Researcher: The target is a type II toxin-antitoxin system HicB family antitoxin from Cyanophyceae: MLNYKGYTGQLNIDIEAGLIFGRVLGIRDVVTFKGDTVVEAKQAFQDSVDDYLEFCQELGQEPD

The starting antibody Fv, numbered sequentially along each chain, is: VH: QVQLQQSGAEVKKPGESLKISCKGSGYSFADSIIGWVRQMPGKGLEWMGIINPGNSFTRYSPSFQGQVTISADKSISTAYMQWSSLKASDTAMYYCARLNQLEVIIYYYGRGYAFDIWGQGTMVTVSS VL: DIQMTQSPSTLSASVGDRVTITCRASQSIYLALAWYQQKPGKAPKLLIYQASTLYSGVPSRFSGSESGTEFTLTISSLQPDDFATYYCQQLRRSPWTFGQGTKLEIK

Modeller: Every structure and outcome here is computed, and none is measured.

Researcher: Heavy Tyr109 pairs backbones with target Thr32 and touches Ser48 and Asp51; light Trp96 rests against target Phe55 and Leu59. Would heavy Y109S with light W96F bind weaker than the start, or stronger?

Modeller: Stronger, the prediction says, so this design becomes the parent. Heavy Ser109 hydrogen-bonds to target Lys34's backbone, heavy Gly110 takes over the backbone pairing, and light Phe96 keeps both contacts. The loop may fit the target strand better, though neither substitution is isolated.

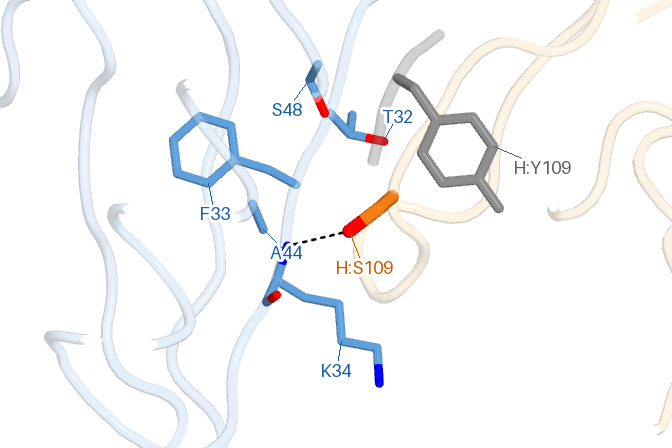
Heavy Y109S near target Thr32, Lys34 and Ser48, with the old side chain gray, the new orange and the target blue. Throughout, dashed lines are the polar contacts of just the one model drawn; the discussion ignores those that don't recur across predictions.

Researcher: Heavy Ile33 touches target Leu59. Does heavy I33M strengthen the hold?

Modeller: No, predicted binding weakens. Methionine reaches the same leucine, so the contacts don't explain the loss.

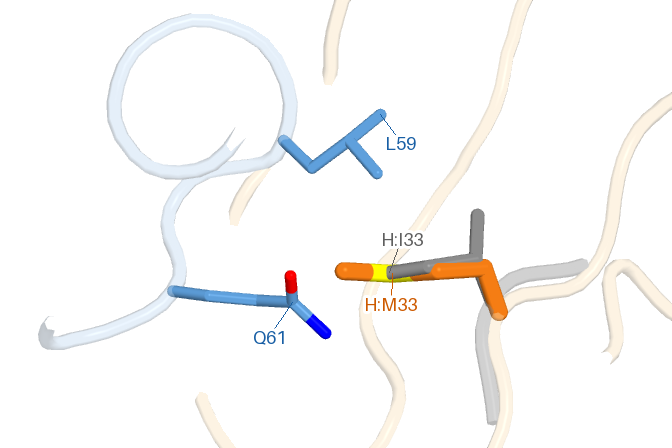
Heavy I33M beside target Leu59 and Gln61.

Researcher: Heavy Phe57 lies against target Leu59 and Gly60; light Ser94 hydrogen-bonds to target Glu58. What do you expect from heavy F57N with light S94Y?

Modeller: Likely impaired binding. Heavy Asn57 bonds to target Gly60's backbone, but the ring's packing goes, and light Tyr94 keeps only the backbone bond. Either loss could matter.

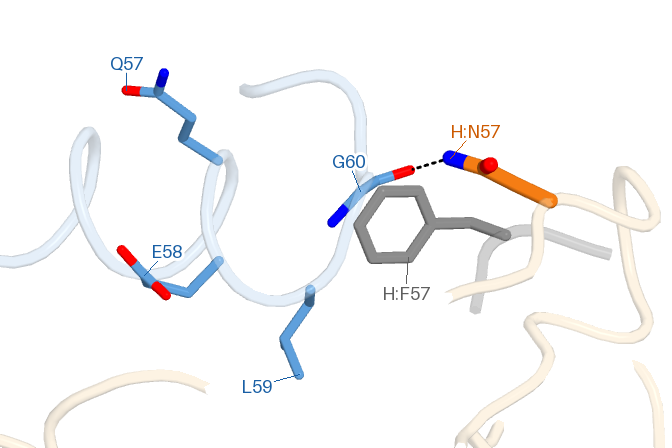
Heavy F57N beside target Glu58, Leu59 and Gly60.

Researcher: Heavy Tyr108's backbone bonds to target Thr32. Does heavy Y108I favour or disfavour binding?

Modeller: It favours predicted binding and joins the parent. The backbone bond stays, and light Tyr30 gains hydrogen bonds to target Ala44 and Ser48. The smaller side chain may let the light chain settle against that helix.

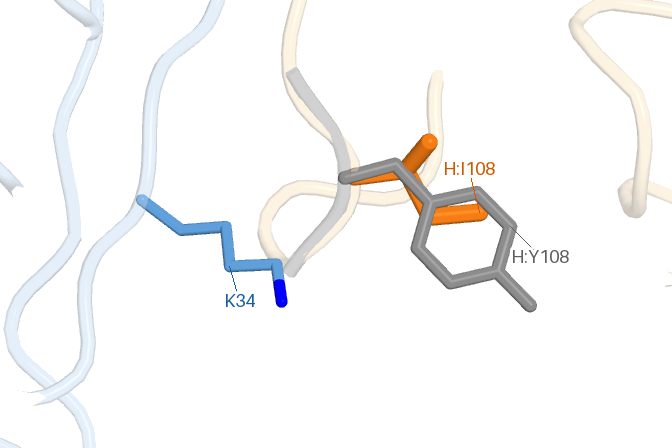
Heavy Y108I near target Lys34.

Researcher: Heavy Tyr107 hydrogen-bonds to target Asp14 and covers Leu19 and Phe21; heavy Ser109 bonds to target Lys34. Heavy Y107R with S109R: tighter, looser or the same?

Modeller: Much looser, as modelled. The binder shifts, heavy Arg107 forms salt bridges with target Asp36 and Glu40, and heavy Arg109 only grazes the target. The new charge pairs apparently cannot replace the lost contacts.

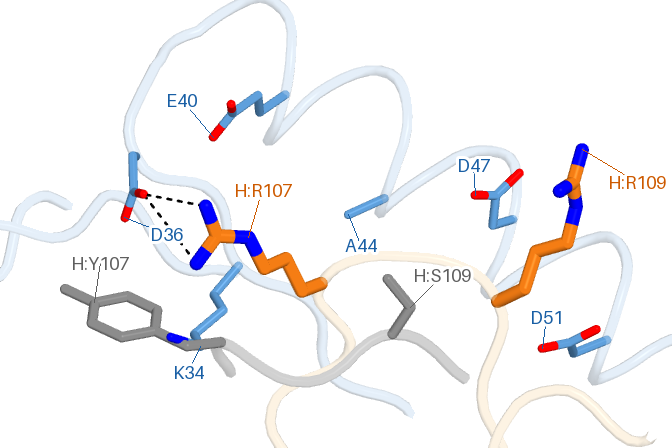
Heavy Y107R and S109R near target Asp36, Glu40, Asp47 and Asp51.

Researcher: Heavy Arg111 forms a salt bridge with target Asp51, heavy Tyr113 hydrogen-bonds to target Asp29, and both touch target Phe55. Would heavy R111A with Y113W bind weaker or stronger?

Modeller: Far weaker, by prediction. Alanine makes no lasting contact, while tryptophan meets target Phe55, Leu59 and Gln61 in a shifted pose. Losing both links to the aspartates probably hurts.

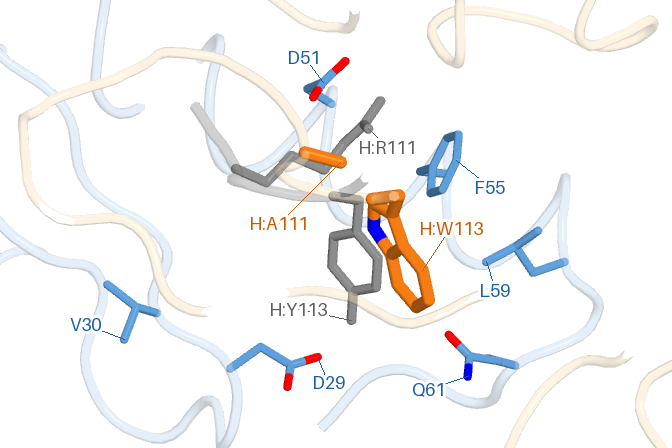
Heavy R111A and Y113W near target Asp29, Asp51 and Phe55.

Researcher: Heavy Arg59 bonds to the backbones of target Gln57 and Glu58 and pairs with the latter's charge; heavy Leu99 touches target Leu59. Does heavy R59Y with L99Y strengthen the hold?

Modeller: No, computed binding is much weaker. The placement is too uncertain to read contacts from, so a lost salt bridge or crowding is only a guess.

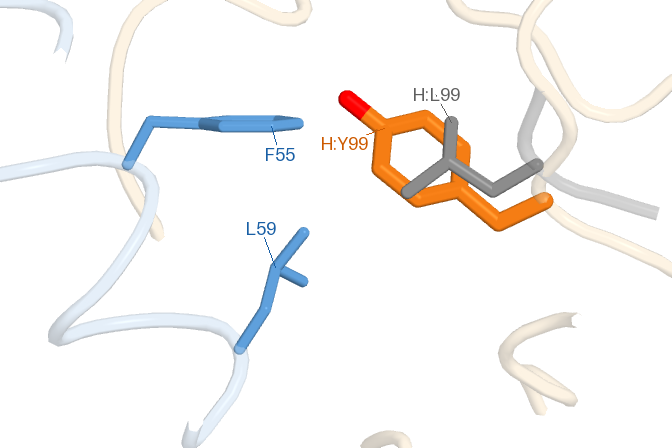
Heavy L99Y near target Phe55 and Leu59.

Researcher: Heavy Y107D with S109Y replaces the ring on target Asp14, Leu19 and Phe21, and the serine bonded to target Lys34. What is the expected outcome?

Modeller: Likely severely impaired. Heavy Asp107 instead forms a salt bridge with target Lys34, and heavy Tyr109 just brushes target Ala44. Leaving the hydrophobic patch may be the cost.

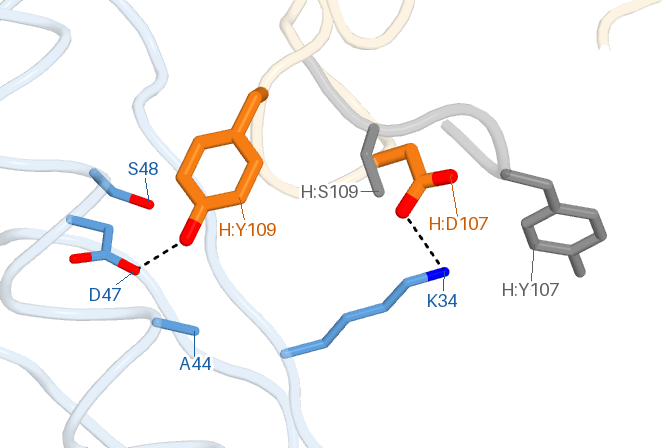
Heavy Y107D and S109Y near target Lys34 and Ala44.

Researcher: Heavy Phe57 covers target Leu59 and Gly60; heavy Gly110 pairs backbones with target Thr32. Does heavy F57Y with G110N favour binding?

Modeller: It strongly disfavours predicted binding. Heavy Tyr57 keeps the packing and adds a bond to target Gln57's backbone, but heavy Asn110 loses the pairing. That suggests the strand needs glycine here, without proving it.

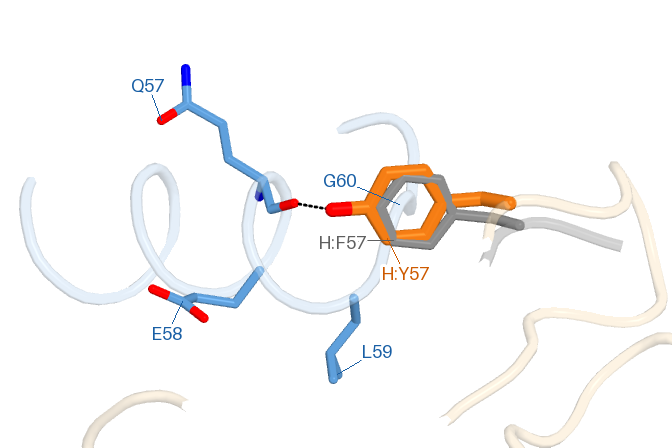
Heavy F57Y beside target Gln57, Leu59 and Gly60.

Researcher: What is your verdict on heavy Y107D alone, removing the ring from target Asp14, Leu19 and Phe21?

Modeller: Much looser, as computed. The aspartate scarcely reaches target Lys34. A short, negative side chain seems ill suited to a greasy patch beside another acid.

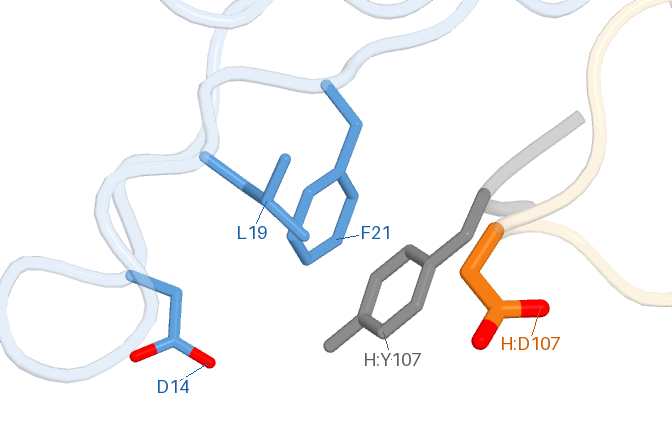
Heavy Y107D with target Asp14, Leu19 and Phe21.

Researcher: Heavy Tyr113 bonds to target Asp29 and leans on Phe55. Would heavy Y113V bind weaker or stronger?

Modeller: Far weaker is the expectation. Valine still touches target Phe55, but the hydrogen bond goes and the binder shifts. Tryptophan also loses that bond, suggesting that the tyrosine hydroxyl helps position the loop.

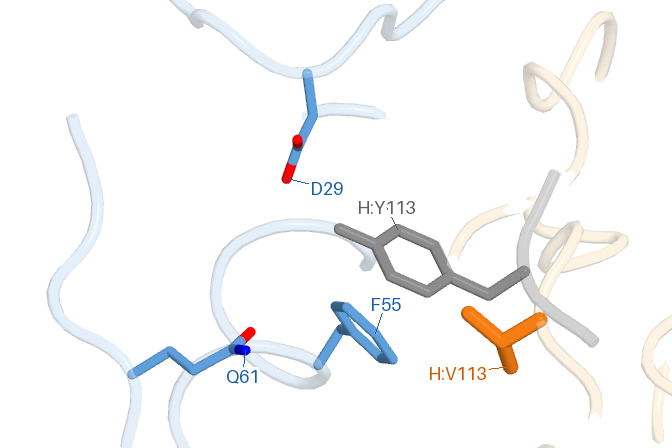
Heavy Y113V near target Asp29 and Phe55.

Researcher: Heavy Y107L puts leucine in place of the tyrosine on target Asp14, Leu19 and Phe21. Does it strengthen the hold?

Modeller: No, modelled binding falls sharply. Leucine loses all three partners and only skims target Thr32. Hydrophobicity seems insufficient without tyrosine's reach, flat ring and hydroxyl.

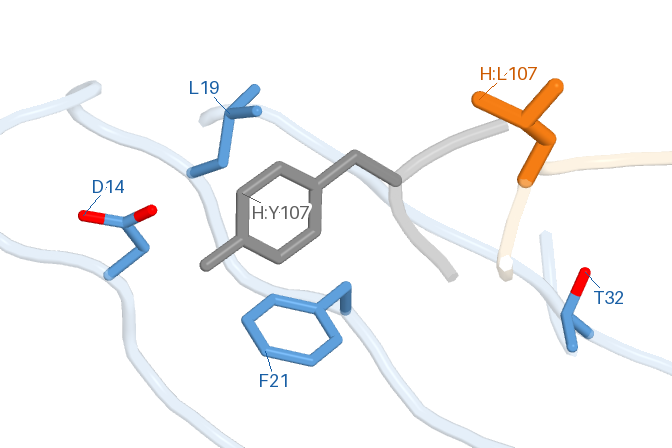
Heavy Y107L with target Asp14, Leu19, Phe21 and Thr32.

Researcher: Light Tyr30 hydrogen-bonds to target Ala44 and Ser48; light Arg92 forms salt bridges with target Asp51 and Glu54. What do you expect from light Y30Q with R92W?

Modeller: Likely impaired relative to the parent. Glutamine finds no stable partner, and tryptophan rests on target Asp51 without balancing its charge. This acidic helix probably prefers the original polar contacts.

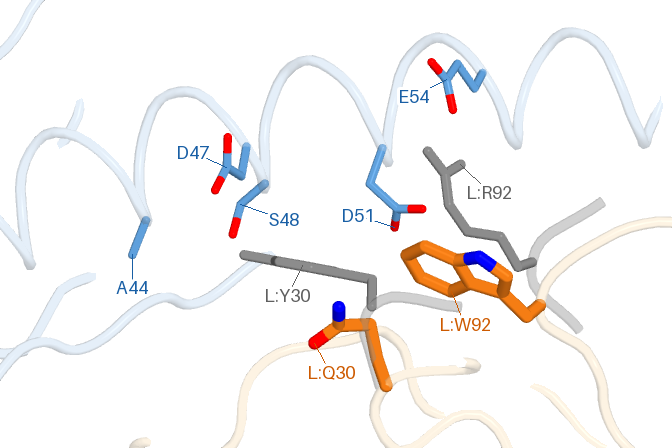
Light Y30Q and R92W near target Ser48, Asp51 and Glu54.

Researcher: Heavy Ile108's backbone bonds to target Thr32; light Leu91 grazes target Phe55. Does heavy I108H with light L91Y favour binding?

Modeller: It greatly disfavours computed binding. Histidine loses the backbone bond, tyrosine still only grazes, and heavy Gln101 releases target Val30. Either larger residue could be unseating the heavy loop.

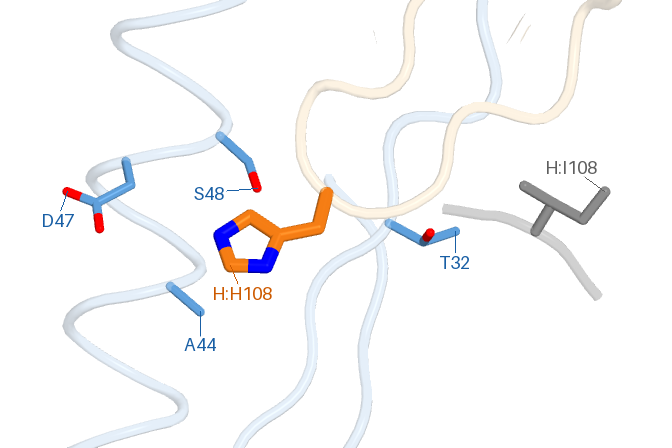
Heavy I108H near target Thr32, Asp47 and Ser48.

Researcher: Heavy Gln101 touches target Asp29 and bonds to Val30's backbone; light Phe96 touches target Leu59. Heavy Q101N with light F96L: tighter, looser or the same?

Modeller: Much looser, by prediction. Asparagine just brushes target Asp29, and leucine target Phe55. Both keep similar chemistry but may be too short.

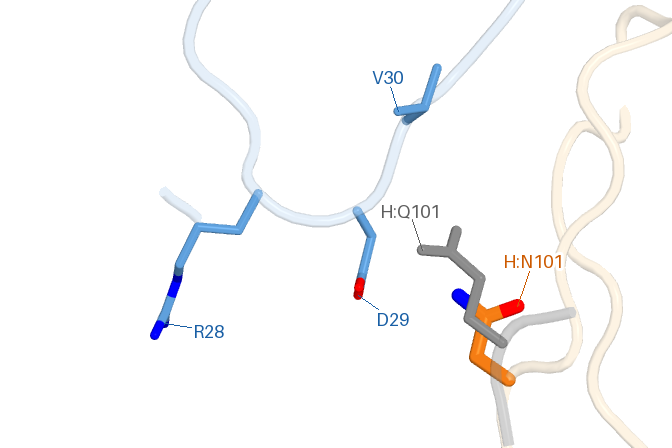
Heavy Q101N near target Arg28, Asp29 and Val30.

Researcher: Heavy Ile106 and Tyr107 share target Phe21, with the tyrosine also on Asp14 and Leu19. Would heavy I106T with Y107L bind weaker or stronger?

Modeller: Far weaker, as modelled. Neither new residue holds a contact. Heavy Y107L is already very costly alone, so threonine's share is unclear.

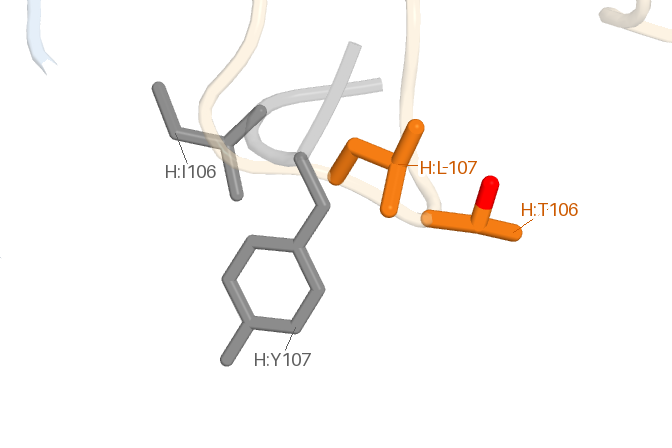
Heavy I106T and Y107L, with the old binder overlaid on the new pose.

Researcher: Heavy Asn55 bonds to target Gly60's backbone; heavy Ile105 skims target Thr32. Does heavy N55H with I105S strengthen the hold?

Modeller: Yes, predicted binding strengthens, and both are kept. Heavy His55 lies against target Gly60 and Gln61, heavy Asn52 gains hydrogen bonds to target Leu59 and Gln61, and light Phe96 trades target Leu59 for Phe55. Heavy Ser105 remains peripheral, so histidine looks the likelier cause, though it is not tested alone.

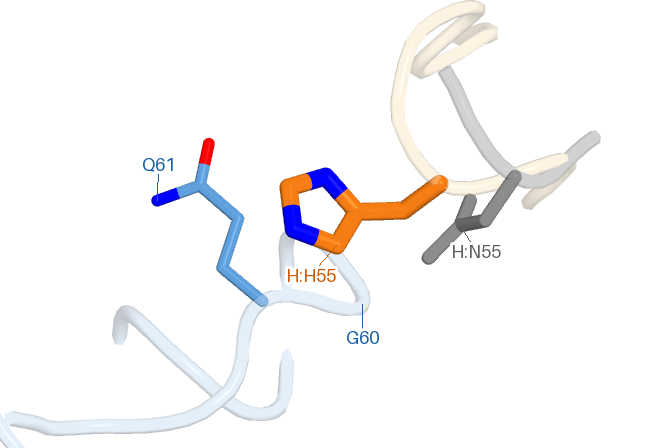
Heavy N55H beside target Gly60 and Gln61.

Researcher: Which design is best overall?

Modeller: This last one, predicted to bind far better than the start. It carries heavy N55H, I105S, Y108I and Y109S, plus light W96F: VH: QVQLQQSGAEVKKPGESLKISCKGSGYSFADSIIGWVRQMPGKGLEWMGIINPGHSFTRYSPSFQGQVTISADKSISTAYMQWSSLKASDTAMYYCARLNQLEVSIYISGRGYAFDIWGQGTMVTVSS VL: DIQMTQSPSTLSASVGDRVTITCRASQSIYLALAWYQQKPGKAPKLLIYQASTLYSGVPSRFSGSESGTEFTLTISSLQPDDFATYYCQQLRRSPFTFGQGTKLEIK

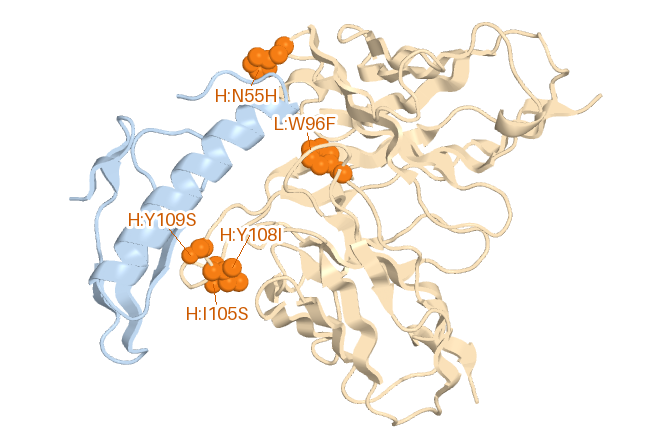
The final complex, with the target pale blue, the binder pale orange and the substituted side chains as orange spheres.

Researcher: What does this target want from a binder?

Modeller: The predictions favour a heavy CDR3 loop whose backbone pairs with the target strand at Thr32, using isoleucine, serine and glycine at heavy 108 to 110. Tyrosines at heavy 107 and 113 each combine hydrophobic packing with a hydrogen bond to a target aspartate, while heavy Gln101 reaches target Val30.

On the helix, they favour arginines at heavy 59 and 111 and light 92 and 93, facing target Asp51, Glu54 and Glu58, with light Tyr30 at target Ser48. Hydrophobic heavy Ile33, Ile50, Phe57 and Leu99 surround target Leu59, and heavy His55 meets the loop beyond.

The clearest things to avoid are replacing heavy Tyr107 or Tyr113 and, less severely, putting methionine at heavy 33. Paired substitutions also argue against removing the salt-bridging arginines, shortening heavy Gln101 or adding a side chain at heavy Gly110.